# Mutating a nanobody against an Amycolatopsis STAS domain protein

The starting design was a nanobody set against the helical surface of a STAS domain-containing protein from Amycolatopsis.

Target sequence: MTEDQWLPLSGSVVETIIQLHVRKEPGATVVSVEGEVDLLTAPRLAAVLTEQADGPAGLLVADLSTVDFFGAAGLEALAQAQRRAVRAGVSFRLVAGPQVRRLLSLLQSEQPLHVYESLAEAIG

Starting nanobody: QVQLQESGGGLVQPGGSLRLSCAASGSISSFLGVGWYRQPPGKQREWVATIFRSGDTMYADSVKGRFAISRDNAKNTVYLQMNDLKPEDTAVYYCNAFLLRDDSWGQGTQVTVSS

Modelled complex:
């Protein structure tokens, strides 16, 4: 296999690499996000979160603490995941570093997302 | 691997409509998502719309309310209905189907919106 998960088209294109890791915890499903969330990669983030929203745990956590870049398309992916989680009766929580938290606070979101500083706080 | 073939592009006046089709050589119901990207002249490829395996849809802000994505699993085809087209919608439109670790891309269809 010469291609990794969610890689952009190979060759000369300047593209962002996103890595998504799903971990099942007692009472929670955690999706950890590394790399960049932009116009090219946001649909992949939304797809994984949407698939996990129906999990038996009742809690879905998107861990964004190690993202390198998070753009406006990422907000739409999180909004889609929240809509799906509400329909499934699953709580949706975020873990975000200072940069992503600052972006979220400056955009004056219509529907606040539940944001935590650490995974332990989001699960606990 | 699944092959994707786009069709339905063309020349249209502003305010007009087009319907793009993406026909797959195999089942599309197994992908996490199928959707559309576009590459305007001299610009980078940008996301347009996605339909997820669940049937949920997601749209870029620039096309919300004007474009509608739909799917026919029996025909292995995804559609993009484009209404109220604007000159800035001019681009090559690409179909994309993705799994966690893999993508399939079509070769693209040209849409030109000219006043």

All structures and changes in binding described here came from computation, not experiment. Residues are numbered sequentially along each chain, without an antibody numbering scheme.

The nanobody's CDR2 loop laid Phe52 and Met58 against the target around Ala46 and Gln80, while Arg53 paired with target Glu51, and Asp56 with target Arg84 and Arg87. In CDR3, Phe98 rested on the helix bearing target Arg44, which formed a salt bridge with binder Asp103. Framework residues Tyr37 and Trp47 met target Leu40 and Pro43, respectively.

Each candidate was built from and compared with the template, meaning the best design so far.

## Aspartate in place of Asn96

Binder Asn96, in CDR3, had no steady contact with the target. With aspartate there, the candidate was far inferior by the score. It had no reliable pose, and contacts did not explain why.

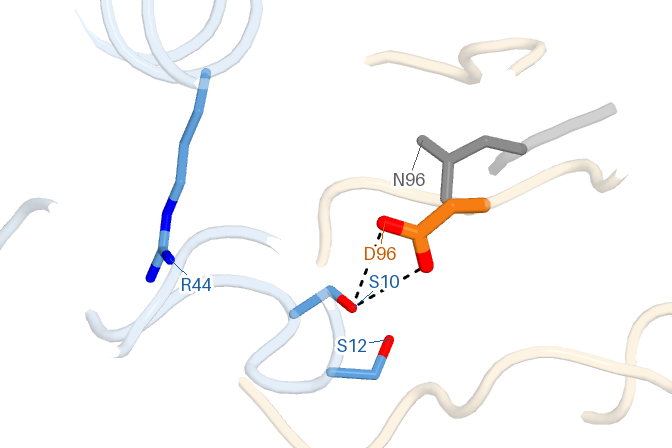
Aspartate in place of Asn96 near target Ser10, Ser12 and Arg44, with the old side chain gray, the new one orange and target residues blue. Throughout, dashed lines are the polar contacts of just the one model drawn; the text goes by what most predictions agree on, which may be fewer bonds.

## Alanine in place of Phe98, arginine in place of Asp103

Binder Phe98 lay against target Pro43, Arg44 and Ala47, and Asp103 paired with Arg44. The double mutation proved far inferior, with no dependable pose. Removing the ring and facing Arg44 with a like charge could each have hurt.

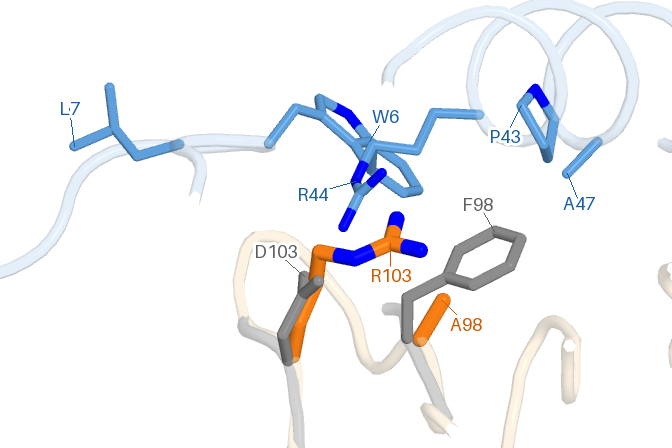
Mutations at 98 and 103, overlaid on the template's pose, with target Pro43, Arg44 and Ala47.

## Tryptophan in place of Met58 and Leu99

Binder Met58 touched target Pro43, Ala46, Glu76 and Gln80, while Leu99 had no steady partner. By the score, this candidate was greatly inferior. Trp58 reached more target residues and Trp99 none, but the pose shifted and binder Asp56 lost target Arg87. The added bulk may have displaced CDR2.

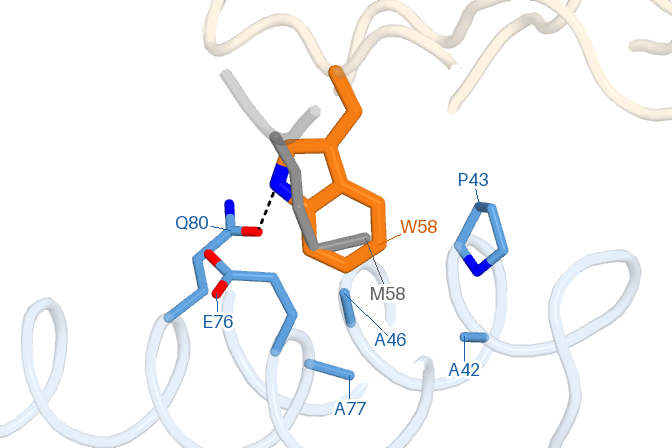
Tryptophan in place of Met58, with target Pro43, Ala46, Glu76 and Gln80.

## Aspartate in place of Thr50

Binder Thr50, in CDR2, only grazed target Pro43. Aspartate made a far inferior candidate. The nanobody adopted a different pose, with Asp50 bridging to target Arg83 and Arg87, which suggests that charge was unwelcome beside the nonpolar proline.

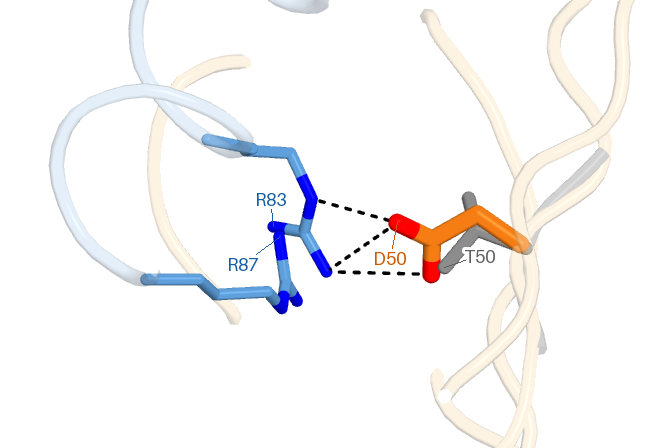
Aspartate in place of Thr50, with the old binder overlaid on the new pose, near target Arg83 and Arg87.

## Arginine in place of Asp56

Binder Asp56 hydrogen-bonded to target Gln80 and paired with Arg84 and Arg87. Reversing its charge was far inferior by the score. No convincing pose emerged, probably because the target's two arginines repelled a third.

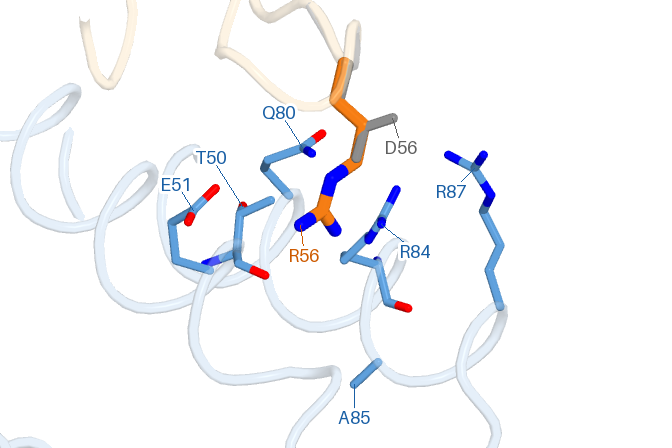
Arginine in place of Asp56, overlaid on the template's pose, with target Gln80, Arg84 and Arg87.

## Asparagine in place of Leu99 and Arg101

Neither of these CDR3 residues had a steady target contact. The candidate was superior by the score and became the template.

Asn99 only brushed target Arg44, but Asn101 lay against target Gln19 and hydrogen-bonded to the backbone of Leu20. The pose shifted, bringing binder Leu100 onto target Leu20, Phe52 onto Thr50, and the Thr57 backbone into a hydrogen bond with Gln80. Some contacts of binder Asp56 and Met58 were lost. A small amide suits an exposed strand backbone and may have helped seat CDR3, though neither mutation was tested alone.

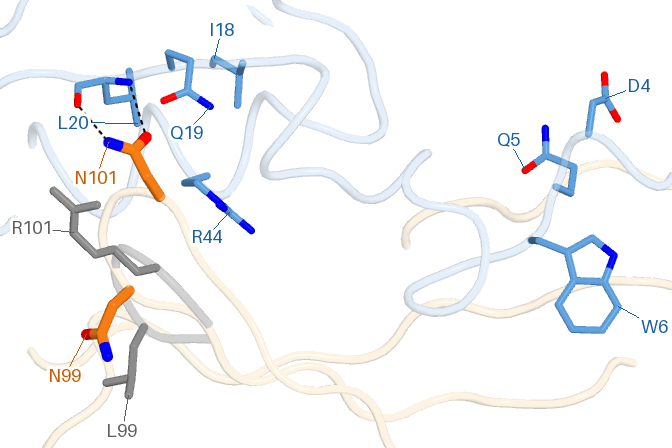
Asparagines in place of Leu99 and Arg101, with target Gln19, Leu20 and Arg44.

## Leucine in place of Met58, tyrosine in place of Leu100

Binder Met58 now rested on target Glu76, Ala77 and Gln80, and Leu100 on a hydrophobic patch of Leu20, Val22 and Val48. This pair was inferior by a wide margin. Leu58 made only glancing contacts, and Tyr100 hydrogen-bonded to target Gln52 but left Leu20. Either shape may have fitted poorly.

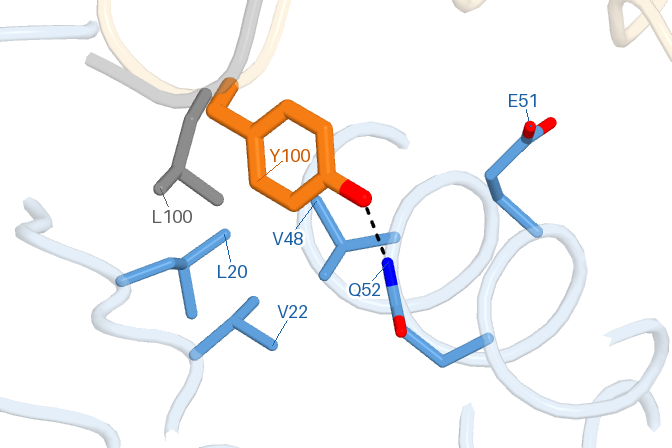
Tyrosine in place of Leu100, with target Leu20, Val22, Val48 and Gln52.

## Tyrosine in place of Ser54

Binder Ser54, in CDR2, lightly touched target Thr50 and Arg84. The score rated the tyrosine candidate inferior. Its ring met target Glu51 and Arg84, but binder Phe52 lost target Thr50, so the bulk perhaps disturbed neighboring packing.

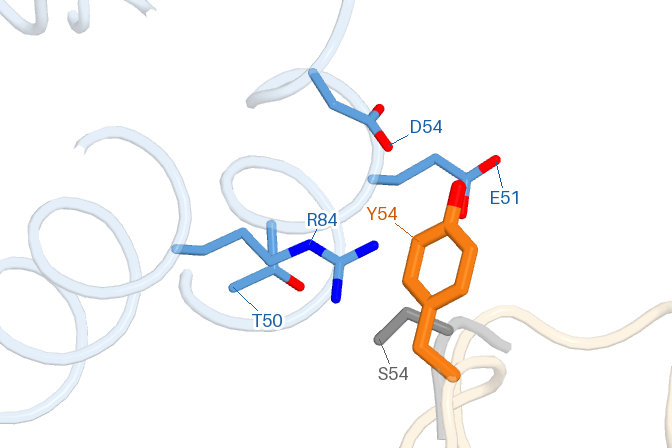
Tyrosine in place of Ser54, with target Thr50, Glu51 and Arg84.

## Threonine in place of Asp102

Binder Asp102, in CDR3, skimmed target Glu15 and Arg44. Threonine was superior by the score, and this candidate, retaining both asparagines, became the template. The contacts were unchanged and did not explain the gain, although removing a negative charge near Glu15 may have eased repulsion.

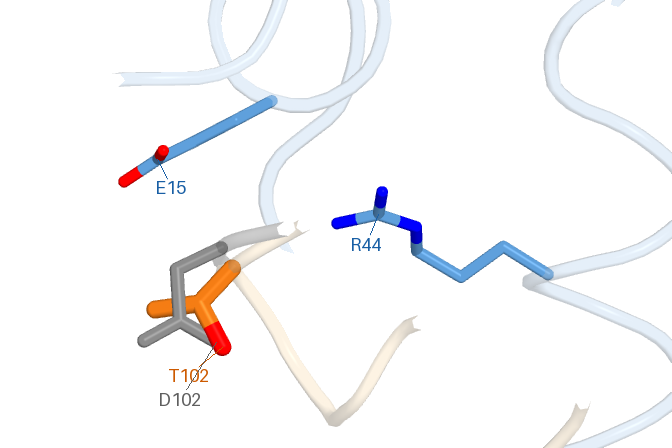
Threonine in place of Asp102, with target Glu15 and Arg44.

## Methionine in place of Thr50, isoleucine in place of Leu100

Binder Thr50 grazed target Pro43, while Leu100 covered the hydrophobic patch and hydrogen-bonded through its backbone to target Arg44. The result was inferior by the score. Met50 pressed on Pro43, but Ile100 hardly reached the patch and binder Asn101 lost both partners. A loosened CDR3 plausibly outweighed the new packing.

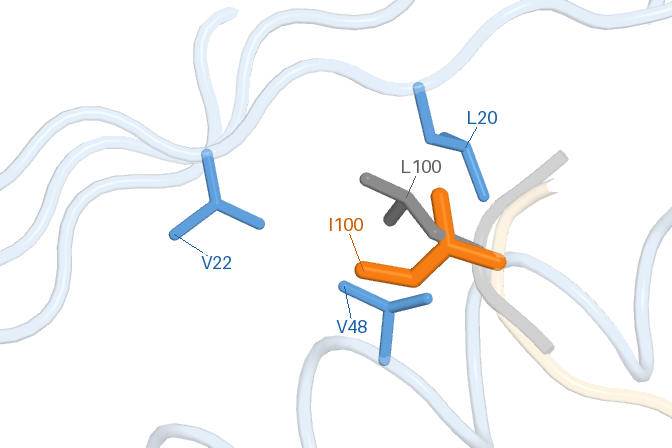
Isoleucine in place of Leu100, with target Leu20, Val22 and Val48.

## Tryptophan in place of Leu100 and Asp103

Binder Leu100 occupied the patch, and Asp103 paired with target Arg44 while lying near the like-charged Glu15. Two tryptophans gave a far inferior candidate. It had no reliable pose, perhaps through crowding, loss of the salt bridge, or both.

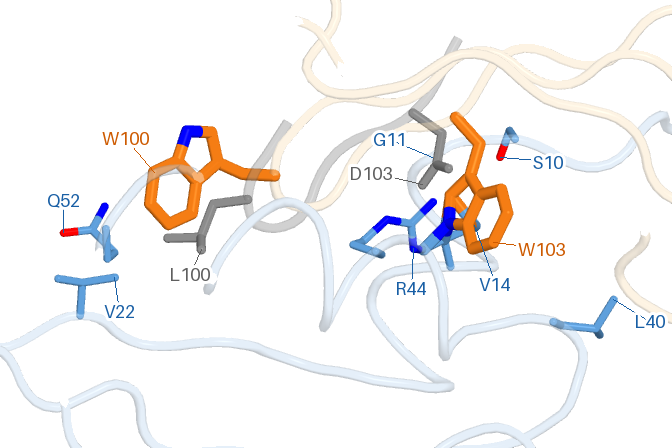
Tryptophans in place of Leu100 and Asp103, with target Val14, Val22 and Arg44.

## Glycine in place of Leu100

This mutation removed the binder side chain covering target Leu20, Val22 and Val48. By the score it was far inferior. Gly100 merely brushed target Arg44, and CDR2 lost contacts with target Thr50 and Gln80. As a lone mutation, it gave the clearest evidence that leucine anchored the pose, though glycine's flexibility may also have mattered.

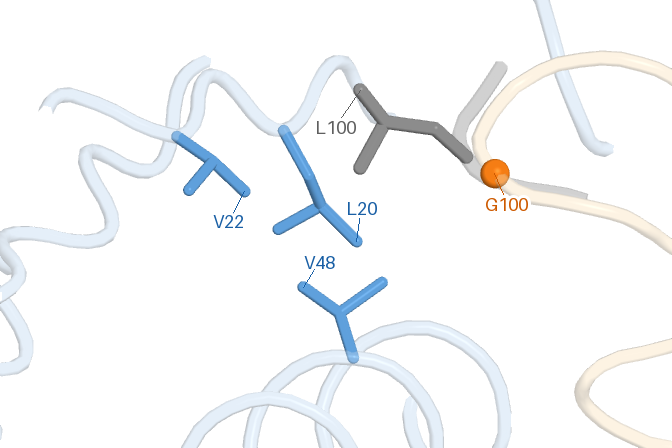
Glycine in place of Leu100, with target Leu20, Val22 and Val48.

## Methionine in place of Ser54, asparagine in place of Asp103

Binder Ser54 skimmed target Thr50, Asp54 and Arg84, and Asp103 held its salt bridge to target Arg44. The candidate emerged greatly inferior. Met54 met target Glu51, Asn103 made only a hydrogen bond to Arg44, and binder Trp105 left target Val14. The weaker pairing, the bulk at 54, or both could have been responsible.

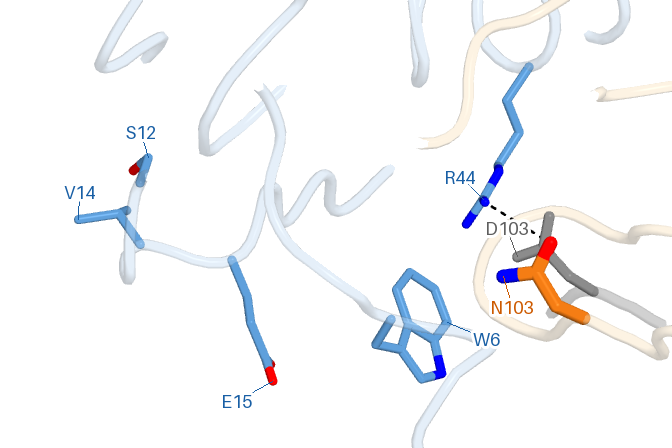
Asparagine in place of Asp103, with target Val14, Glu15 and Arg44.

## Leucine in place of Phe52, isoleucine in place of Leu100

Binder Phe52 spanned target Ala46, Ala47, Thr50 and Gln80, while Leu100 sat on the patch. Together the mutations were inferior by the score. Ile100 preserved leucine's contacts this time, but Leu52 kept only Ala47. That suggested a cost from losing the ring, without isolating it.

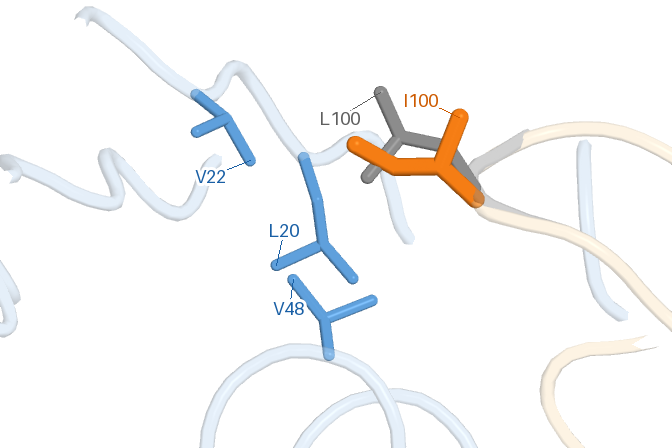
Isoleucine in place of Leu100 beside target Leu20, Val22 and Val48.

## Arginine in place of Asn99, leucine in place of Asn101

Binder Asn99 brushed target Arg44, and Asn101 engaged target Gln19 and the Leu20 backbone. This candidate was far inferior and lacked a dependable pose. Arginine may have been repelled by Arg44, and leucine's side chain cannot form hydrogen bonds.

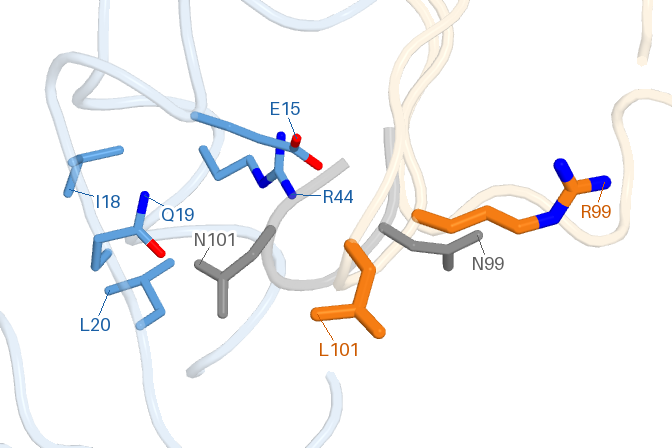
Mutations at 99 and 101, with target Gln19, Leu20 and Arg44.

## Leucine in place of Phe52, tyrosine in place of Asp56

Binder Phe52 lay across the target's helices, and Asp56 paired with target Arg84 and Arg87. The score placed this candidate as far inferior. In a shifted pose, Leu52 kept target Ala47 and Thr50, and Tyr56 lay on Thr50 and Arg84 while hydrogen-bonding to Arg87. Binder Arg53 also lost target Glu51. Neutral contacts apparently compensated poorly for the lost salt bridges and reduced packing.

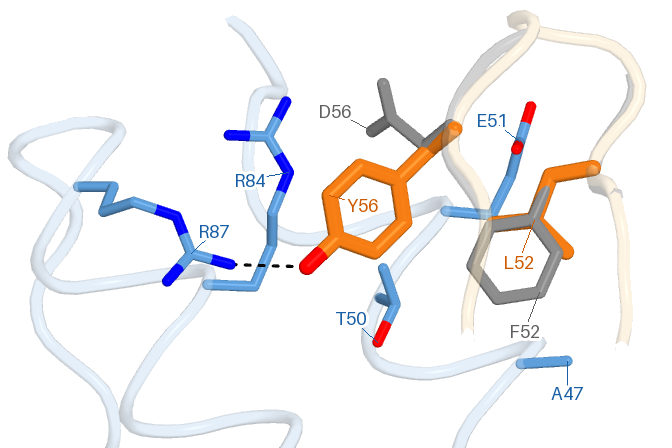
Mutations at 52 and 56, with the old binder overlaid on the new pose, near target Ala47, Thr50, Arg84 and Arg87.

## Glutamine in place of Phe52, phenylalanine in place of Asn101

Binder Phe52 covered the surface around target Ala47, and Asn101 held the strand at target Leu20. The combination was inferior by the score. Gln52 kept Ala47 and hydrogen-bonded to target Thr50 and Gln80, while Phe101 found no steady partner. The new bonds may have only partly offset the losses.

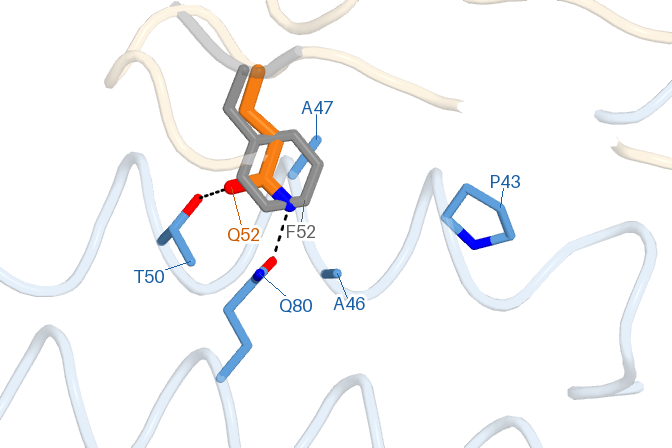
Glutamine in place of Phe52, with target Ala47, Thr50 and Gln80.

## Serine in place of Phe52

Here the binder ring touching target Ala46, Ala47, Thr50 and Gln80 was the only thing changed. Serine was far inferior by the score. It retained just Ala47 and was probably too short to cover this surface.

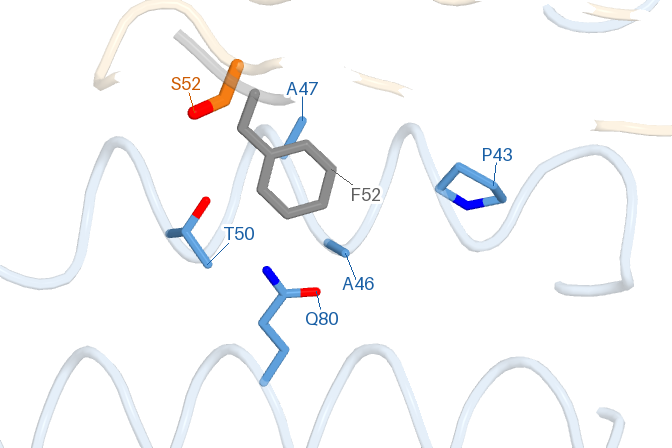
Serine in place of Phe52, with target Ala46, Ala47, Thr50 and Gln80.

## Aspartate in place of Asn99, phenylalanine in place of Leu100

Binder Asn99 grazed target Arg44, beside Leu100 on the patch. These mutations left the candidate greatly inferior. Asp99 formed no salt bridge, Phe100 kept only target Val48, and binder Asn101 slipped off target Gln19. The ring may have fitted badly, though the added charge could have contributed.

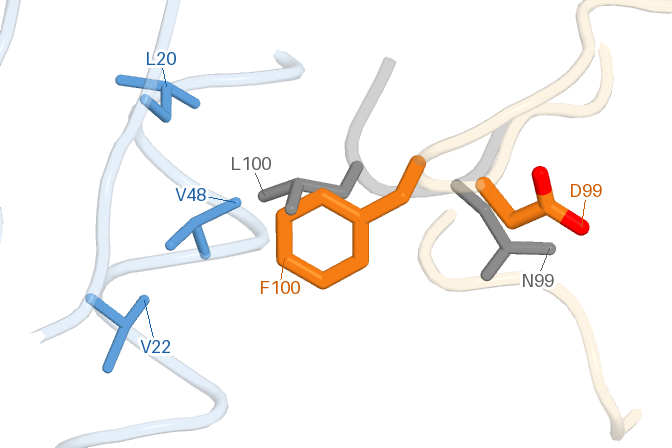
Phenylalanine in place of Leu100, alongside the mutation at 99, with target Leu20, Val22 and Val48.

## The final design and what the target favors

The best design carried asparagine in place of Leu99 and Arg101, and threonine in place of Asp102. It was far superior to the start by the score, with a confidently predicted interface.

Final nanobody: QVQLQESGGGLVQPGGSLRLSCAASGSISSFLGVGWYRQPPGKQREWVATIFRSGDTMYADSVKGRFAISRDNAKNTVYLQMNDLKPEDTAVYYCNAFNLNTDSWGQGTQVTVSS

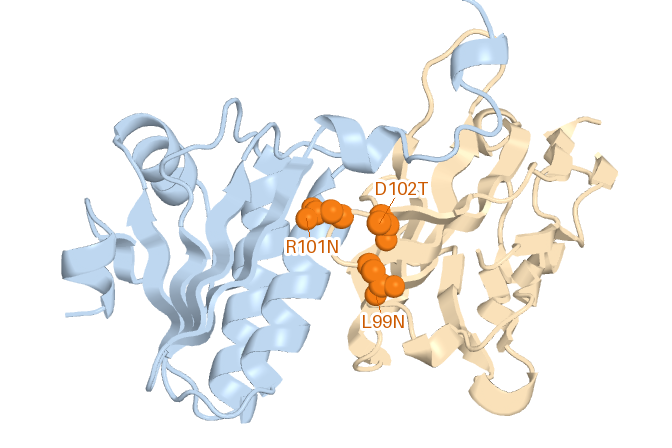
The whole final complex, with the target pale blue, the binder pale orange and the mutated side chains as orange spheres.

The predictions favor two packing anchors on the binder: a broad ring at 52 over target Ala46, Ala47, Thr50 and Gln80, and leucine at 100 on target Leu20, Val22 and Val48. They also favor aspartate at 56 facing target Arg84 and Arg87. With less certainty, since these changed only in pairs, they support Phe98 and Asp103 at target Arg44, Met58 at target Glu76 and Ala77, and small neutral amides at 99 and 101, the latter bonding to the target's strand. Threonine is preferred over aspartate at 102.

The predictions argue against negative charge at binder positions 50 and 96, positive charge facing the target's arginines, bulk at 54, and shrinking either anchor. No candidate with an aromatic residue at 100 improved, and new contacts were seldom expected to strengthen binding when they came at the expense of established ones.